Scientist: What surface does the binder cover on this bacterial ketosteroid isomerase-like protein?

Colleague: A patch of helix, strand and loop, with aromatic and aliphatic side chains bordered by charged ones. The structures and outcomes we discuss all come from computation, not experiment.

Scientist: The target sequence is MEIERTLRELTDRQAITDLIHAYCERFDRNDPEGVAALFTPDAVIDYNPDTPNILGADMASTIAVGLRDLFAASSHHVSNVMITLEGEDEAQSLCYIDAWHRYRDGSPDGFLWGRYLNRYRRTADGWRITRLLLQGAGTIDFHRERMHGIGRA

The starting minibinder, our first reference, is MSRPSRERQILERLMRRMREKIRAAVREARASGASGEEVRALARFLIQPFEFWLGEPLRESEVL

Predicted starting complex, target first:
Amino acid sequence: MEIERTLRELTDRQAITDLIHAYCERFDRNDPEGVAALFTPDAVIDYNPDTPNILGADMASTIAVGLRDLFAASSHHVSNVMITLEGEDEAQSLCYIDAWHRYRDGSPDGFLWGRYLNRYRRTADGWRITRLLLQGAGTIDFHRERMHGIGRA
Amino acid sequence: MSRPSRERQILERLMRRMREKIRAAVREARASGASGEEVRALARFLIQPFEFWLGEPLRESEVL
């Protein structure tokens, strides 16, 4: 019983970590459908304080537009992954994100240092992201002026 | 008037390009016989992804 619970919790932590890594890899590989598959259709993606959130169901088309019209290349790297299991079927995480973007219009390459605050649920098909919040710590030449802050003064 | 930040300058350049793309799509739809209601619906649909990526509101009036 204790060994089985420990193995389940370790496996759950690995599965959630795999979602976070897949988000970065699939986005950078230009796989909008593959990114969308990591989310529930009703997931809430909250990137910005001043514009509407999008839903998981809209992720594939939204990413496809970004890759077509805005981004020529990107590299997303996550670290400092902290996962909290909330019972057997829910979880949340915090991780840091370093993101580089090259723009199609010839603007200077953009950089973001930020965090993802995510929520997750176990579904019949495995763990999925149900909420993603992007916070910005700092930027250089990035395509957003306003972002959710990380709480520093 | 103060000078815009470097981020503001980059954002404004990207927004101008995106508005131009949406305006072109609106012009194409009108030329193909789309109604005023259909054109406004197209504009709202095309605005949403760019608002998400750029984090700035885009008004229909700017692209119609």

What does binder Leu11 to Phe do?

Colleague: It is predicted to be very harmful. Leu11, in the first helix, only grazes target His143 and Glu145, and the mutant has no reliable docked position. The ring may not fit, but the contacts don't establish that.

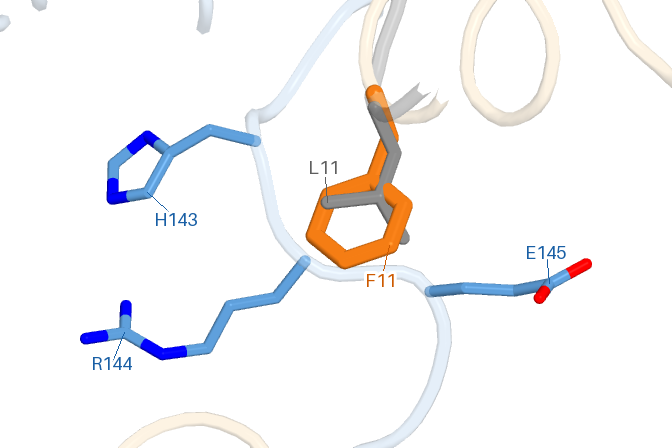
Leu11 to Phe, overlaid on the earlier pose near target His143, Arg144 and Glu145, with the old side chain gray, the new orange and the target blue. Throughout, dashed lines are the polar contacts of just the one model drawn; only those that persist from model to model count as bonds in the text.

Scientist: And Glu7 to Gln with Phe50 to Ile?

Colleague: The predicted effect is positive, so this becomes the reference. Gln7 keeps the hydrogen bond to target Thr139 and adds others to the backbone of Phe142 and Arg144. A neutral amide may sit more comfortably beside the target's acidic Asp141 and Glu145. Ile50, in the second helix, gives up most of the ring's contact with target Val65 and Asp69. Neither mutation can be credited alone.

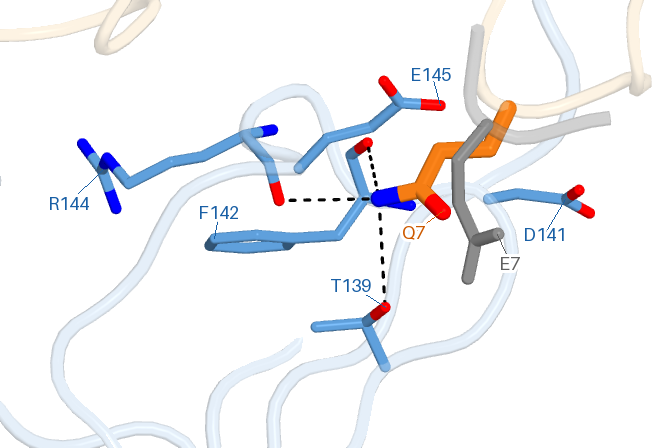
Glu7 to Gln, with target Thr139, Asp141, Phe142, Arg144 and Glu145.

Scientist: Ser5 to Asp with Leu54 to Gln?

Colleague: That pair is predicted to be very harmful, and no dependable pose emerges. Asp5 adds negative charge to a binder loop near target Glu145, while Gln54 replaces a hydrophobic side chain resting on target His143. Either could be responsible.

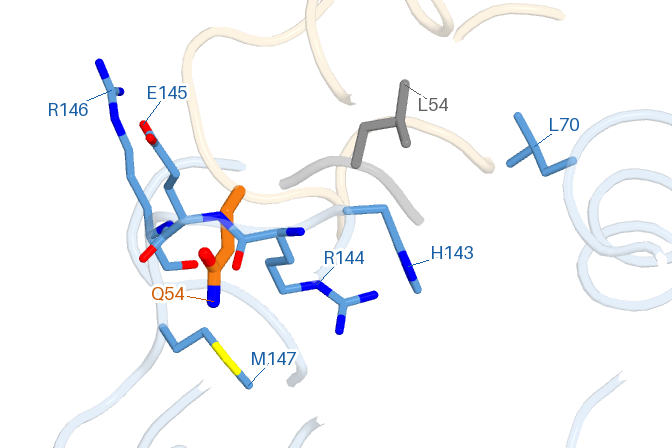
Leu54 to Gln, overlaid on the earlier pose near target Leu70 and His143.

Scientist: How about Arg17 to Tyr with Lys21 to Pro?

Colleague: The predicted effect is strongly negative. Neither new residue keeps steady contact, and Lys21's salt bridge to target Asp69 disappears. Proline may also distort the first helix.

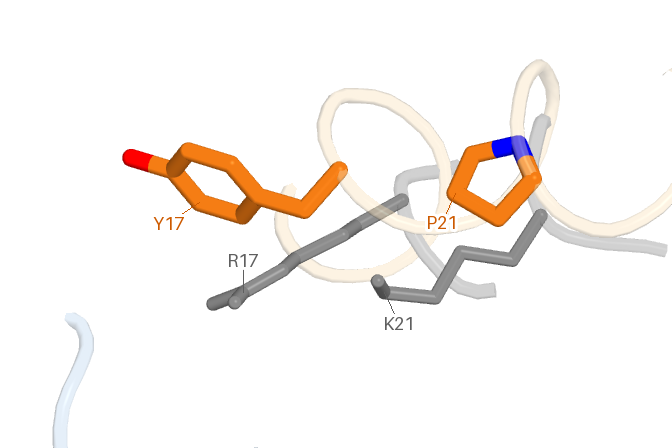
Arg17 to Tyr and Lys21 to Pro, with the old binder overlaid on the new pose.

Scientist: Arg17 to Phe alone?

Colleague: This is predicted to be helpful and is carried forward. Arginine only brushes the target, whereas the ring lies against target Arg104 and Asp105, probably covering that loop better.

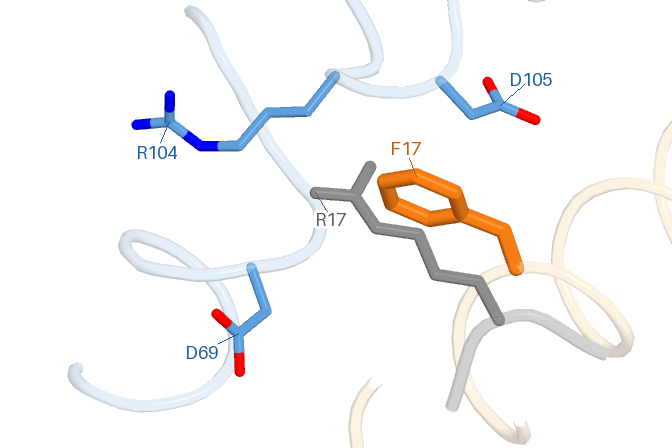
Arg17 to Phe, with target Asp69, Arg104 and Asp105.

Scientist: Then Phe17 to Tyr?

Colleague: It is predicted to be harmless, with no gain, so Phe stays. Tyrosine still meets target Asp105 and trades contact with Arg104 for a hydrogen bond to Asp69's backbone. That casts suspicion on the proline in the earlier pair.

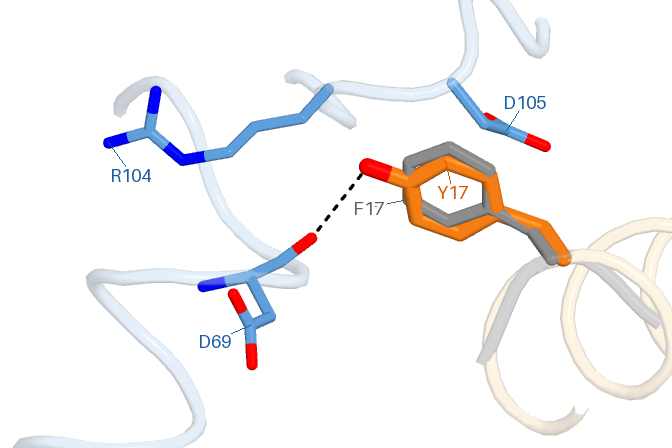
Phe17 to Tyr, with target Asp69, Arg104 and Asp105.

Scientist: What about Arg8 to Ile?

Colleague: The predicted effect is neutral, and the reference stands. This first-helix position loses its salt bridge to target Glu145, so that bridge seems dispensable.

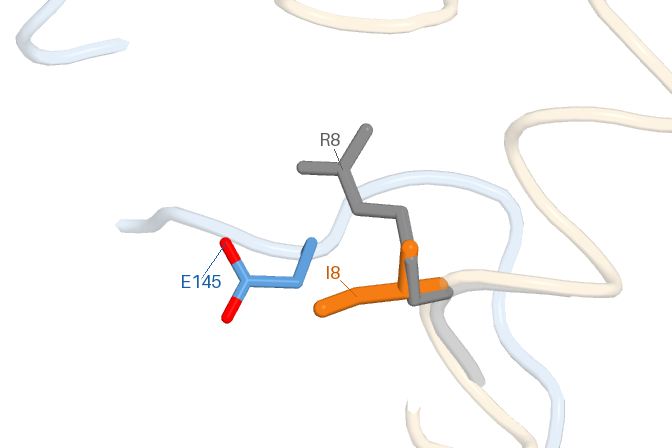
Arg8 to Ile, with target Glu145.

Scientist: Phe45 and Phe52 both to Met?

Colleague: Together they are predicted to be harmful. Position 45 leaves target Ser61. Met52 still reaches target Tyr47 and Ile54, but loses Ile45 and Thr62. Flexible chains probably fill these second-helix sites less well than rings.

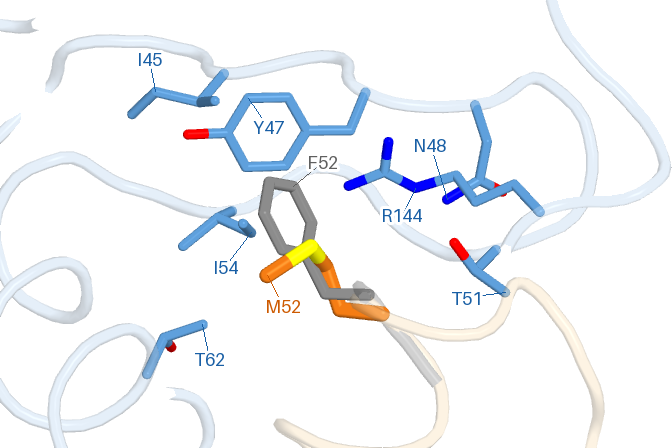
Phe52 to Met, with target Ile45, Tyr47, Ile54 and Thr62.

Scientist: Arg6 to Asn with Trp53 to Tyr?

Colleague: The prediction is strongly negative, with no convincing pose. Arg6 forms a salt bridge with target Asp141 in the reference, and Trp53 fills a largely hydrophobic pocket of target Phe27, Tyr47, Thr62, Ile63, Leu70 and Phe71. Both are disturbed at once.

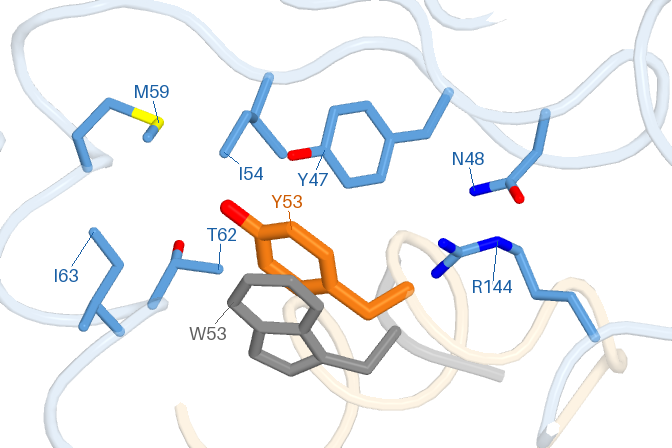
Trp53 to Tyr, overlaid on the earlier pose near target Tyr47, Thr62 and Ile63.

Scientist: Arg13 to Trp with Phe45 to Pro?

Colleague: This mutant's predicted effect is negative. Trp13 lies against target Arg104 and Asp105, but arginine's salt bridge to Asp105 is gone. Pro45 loses target Ser61 and may strain the second helix. The whole binder shifts, making the cause hard to place.

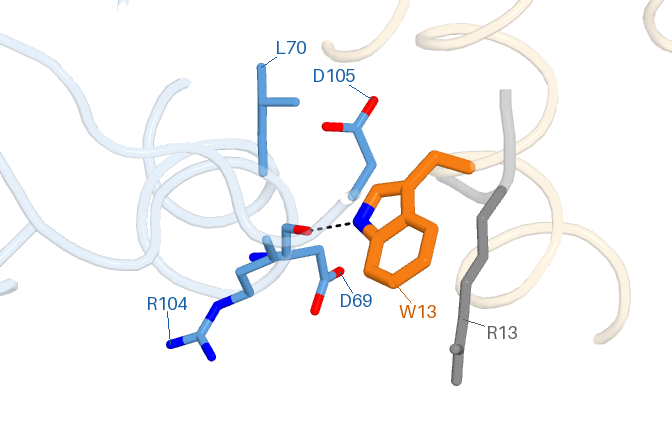
Arg13 to Trp near target Asp69, Arg104 and Asp105, with the old binder overlaid on the new pose.

Scientist: Trp53 to Glu?

Colleague: That is predicted to be very harmful by itself, leaving no reliable pose. Burying a small, charged side chain in the tryptophan's nonpolar pocket is probably costly.

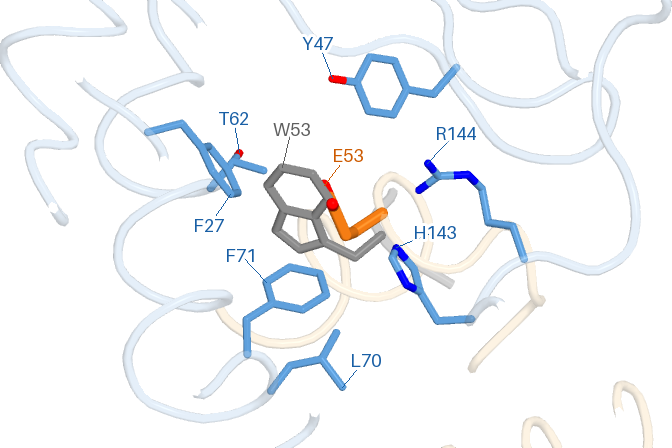
Trp53 to Glu, overlaid on the earlier pose near target Phe27, Tyr47, Leu70 and Phe71.

Scientist: And Ser5 to Asn with Trp53 to Met?

Colleague: The predicted effect is strongly negative. Asn5 skims target Glu145 just as serine does. Met53 reaches only Ile63 and Phe71 in the target's pocket and loses the side-chain hydrogen bond to Thr62's backbone. Hydrophobicity alone seems insufficient there.

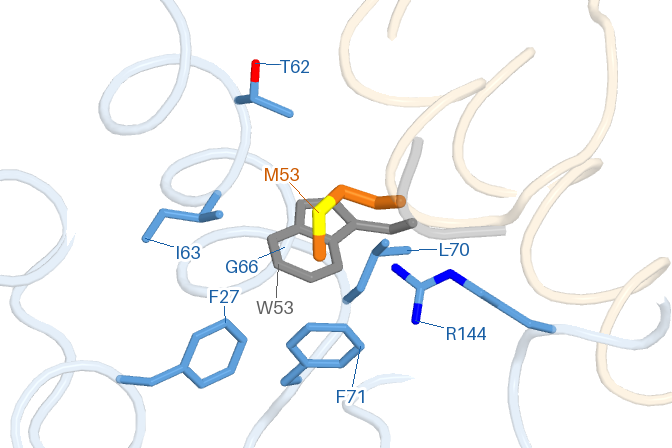
Trp53 to Met, with target Phe27, Thr62, Ile63, Leu70 and Phe71.

Scientist: Leu14 to Glu with Leu54 to Val?

Colleague: These are predicted to be very harmful together. Leu14 rests on target Tyr103 and His143, whereas glutamate brings negative charge close to target Asp105. The shorter Val54 loses target Leu70 and hardly reaches His143. Repulsion and poorer filling may both contribute.

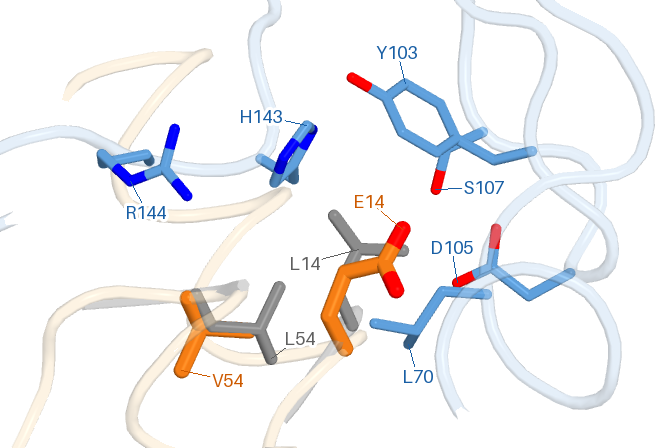
Leu14 to Glu and Leu54 to Val, with target Leu70, Tyr103, Asp105 and His143.

Scientist: Leu11 to Tyr with Phe17 to Asn?

Colleague: The pair is predicted to be harmless, but isn't adopted. Tyr11 grazes target His143, and Asn17 keeps only faint contact with target Asp105, while binder Arg6 and Ile10 gain contacts that may compensate. So a ring can fit at 11, and the Phe11 result remains unexplained.

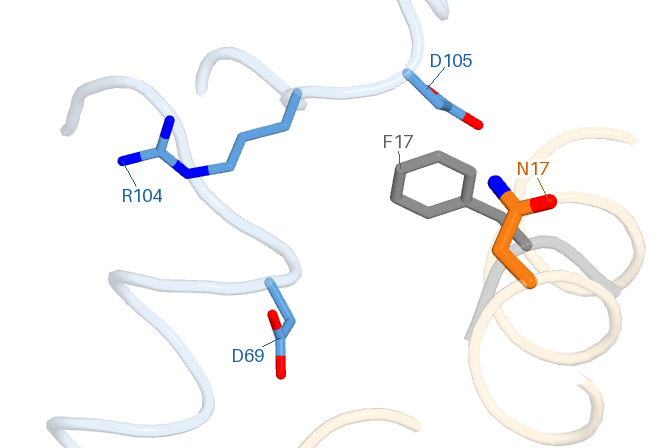
Phe17 to Asn, with target Asp69, Arg104 and Asp105.

Scientist: Glu51 to Gly with Glu56 to Arg?

Colleague: No real change is predicted, and the reference stays. Arg56, in a loop, turns a like-charge encounter with target Glu145 into a salt bridge. Gly51 loses packing and a backbone hydrogen bond with target Thr51. These may cancel, or both may matter little.

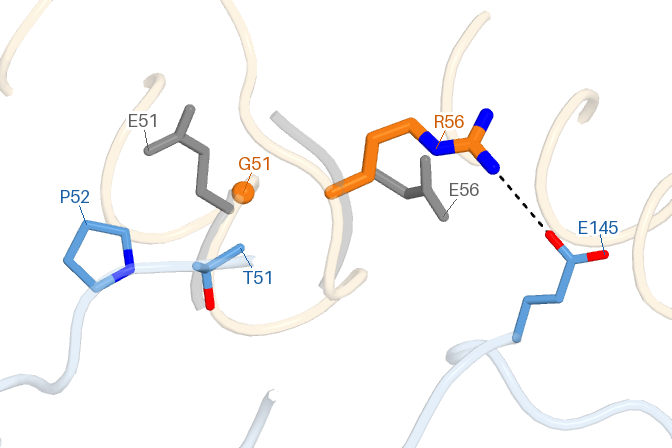
Glu51 to Gly and Glu56 to Arg, with target Thr51, Pro52 and Glu145.

Scientist: Ser5 to Tyr with Leu54 to Asn?

Colleague: The predicted effect is strongly negative, with no trustworthy pose. Ser5 has little contact to lose, so I suspect the loss of Leu54 against target Leu70 and His143, though no mutant isolates it.

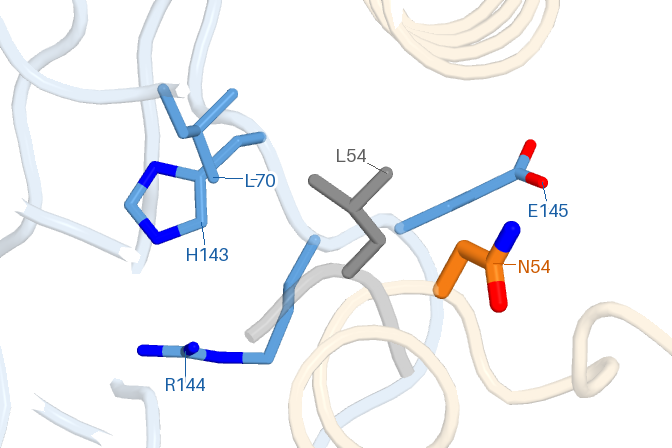
Leu54 to Asn, overlaid on the earlier pose near target Leu70 and His143.

Scientist: What does Phe52 to Tyr do?

Colleague: It is predicted to be harmful. The ring keeps the same target partners, but neighboring binder Glu51 loses its hold on target Thr51. The hydroxyl may suit this mostly nonpolar site poorly, though the ring's contacts don't show why.

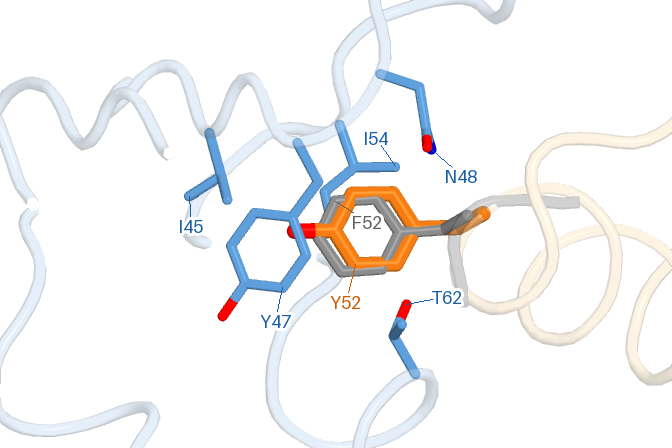
Phe52 to Tyr, with target Ile45, Tyr47, Asn48, Ile54 and Thr62.

Scientist: Leu14 to Lys with Glu51 to Gln?

Colleague: The predicted effect is positive, making this the reference. Lys14 keeps target Tyr103 and His143, reaches Leu70, and adds a salt bridge to Asp105 and a hydrogen bond to Ser107. Its hydrocarbon stem can pack like leucine while its charged tip finds polar partners. Gln51 only brushes the target. Lysine is the likelier cause, but the two are not separated.

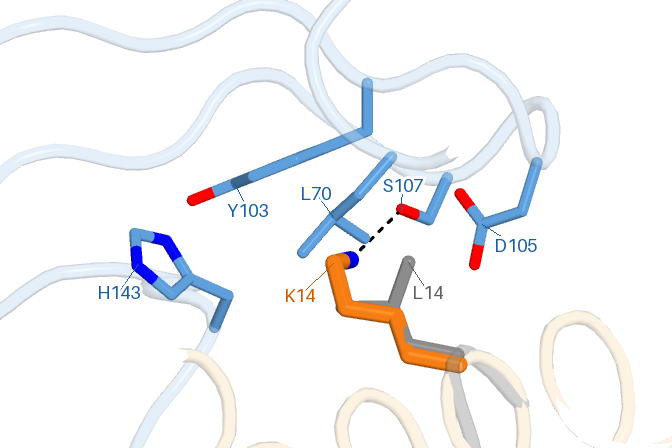
Leu14 to Lys, with target Leu70, Tyr103, Asp105, Ser107 and His143.

Scientist: Lys14 to Val with Leu46 to Lys?

Colleague: That is predicted to be very harmful. Short Val14 loses lysine's polar bonds and most of its packing. Lys46, in the second helix, swaps contact with target Val65 for a position near the positively charged target Arg68, probably adding repulsion.

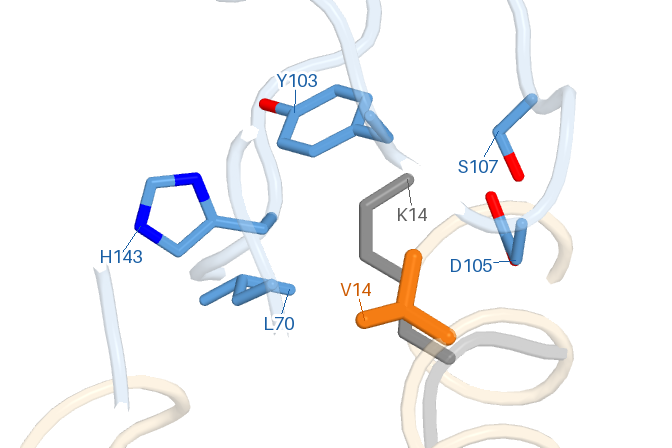
Lys14 to Val, with target Leu70, Tyr103, Asp105, Ser107 and His143.

Scientist: Which design comes out best overall?

Colleague: The one carrying Gln7, Lys14, Phe17, Ile50 and Gln51. It is predicted to be far better than the start, with a confidently modelled interface.

Its sequence is MSRPSRQRQILERKMRFMREKIRAAVREARASGASGEEVRALARFLIQPIQFWLGEPLRESEVL

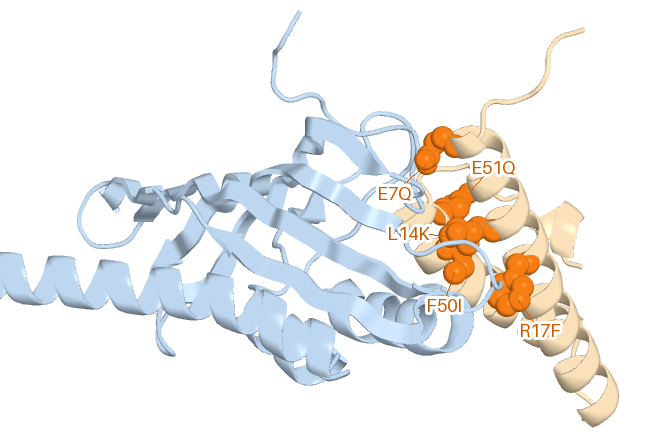
The final complex, with the target pale blue, the binder pale orange and changed side chains as orange spheres.

Scientist: So what does this target want from a binder?

Colleague: The predictions favor large hydrophobic side chains on the binder's second helix: Trp53 in the pocket, Phe52 against target Tyr47 and Ile54, and probably Leu54 against target Leu70 and His143. On the first helix, they favor Phe or Tyr over Arg at 17. From paired mutations, they also point to a neutral amide at 7 and a long, positive side chain at 14, reaching target Asp105. Salt bridges to target Glu145 look optional.

They disfavor smaller or charged replacements for Trp53 and a hydroxyl on Phe52. With less certainty, they argue against short or polar residues at 54, prolines within the helices, and like charges beside target Asp105 or Arg68.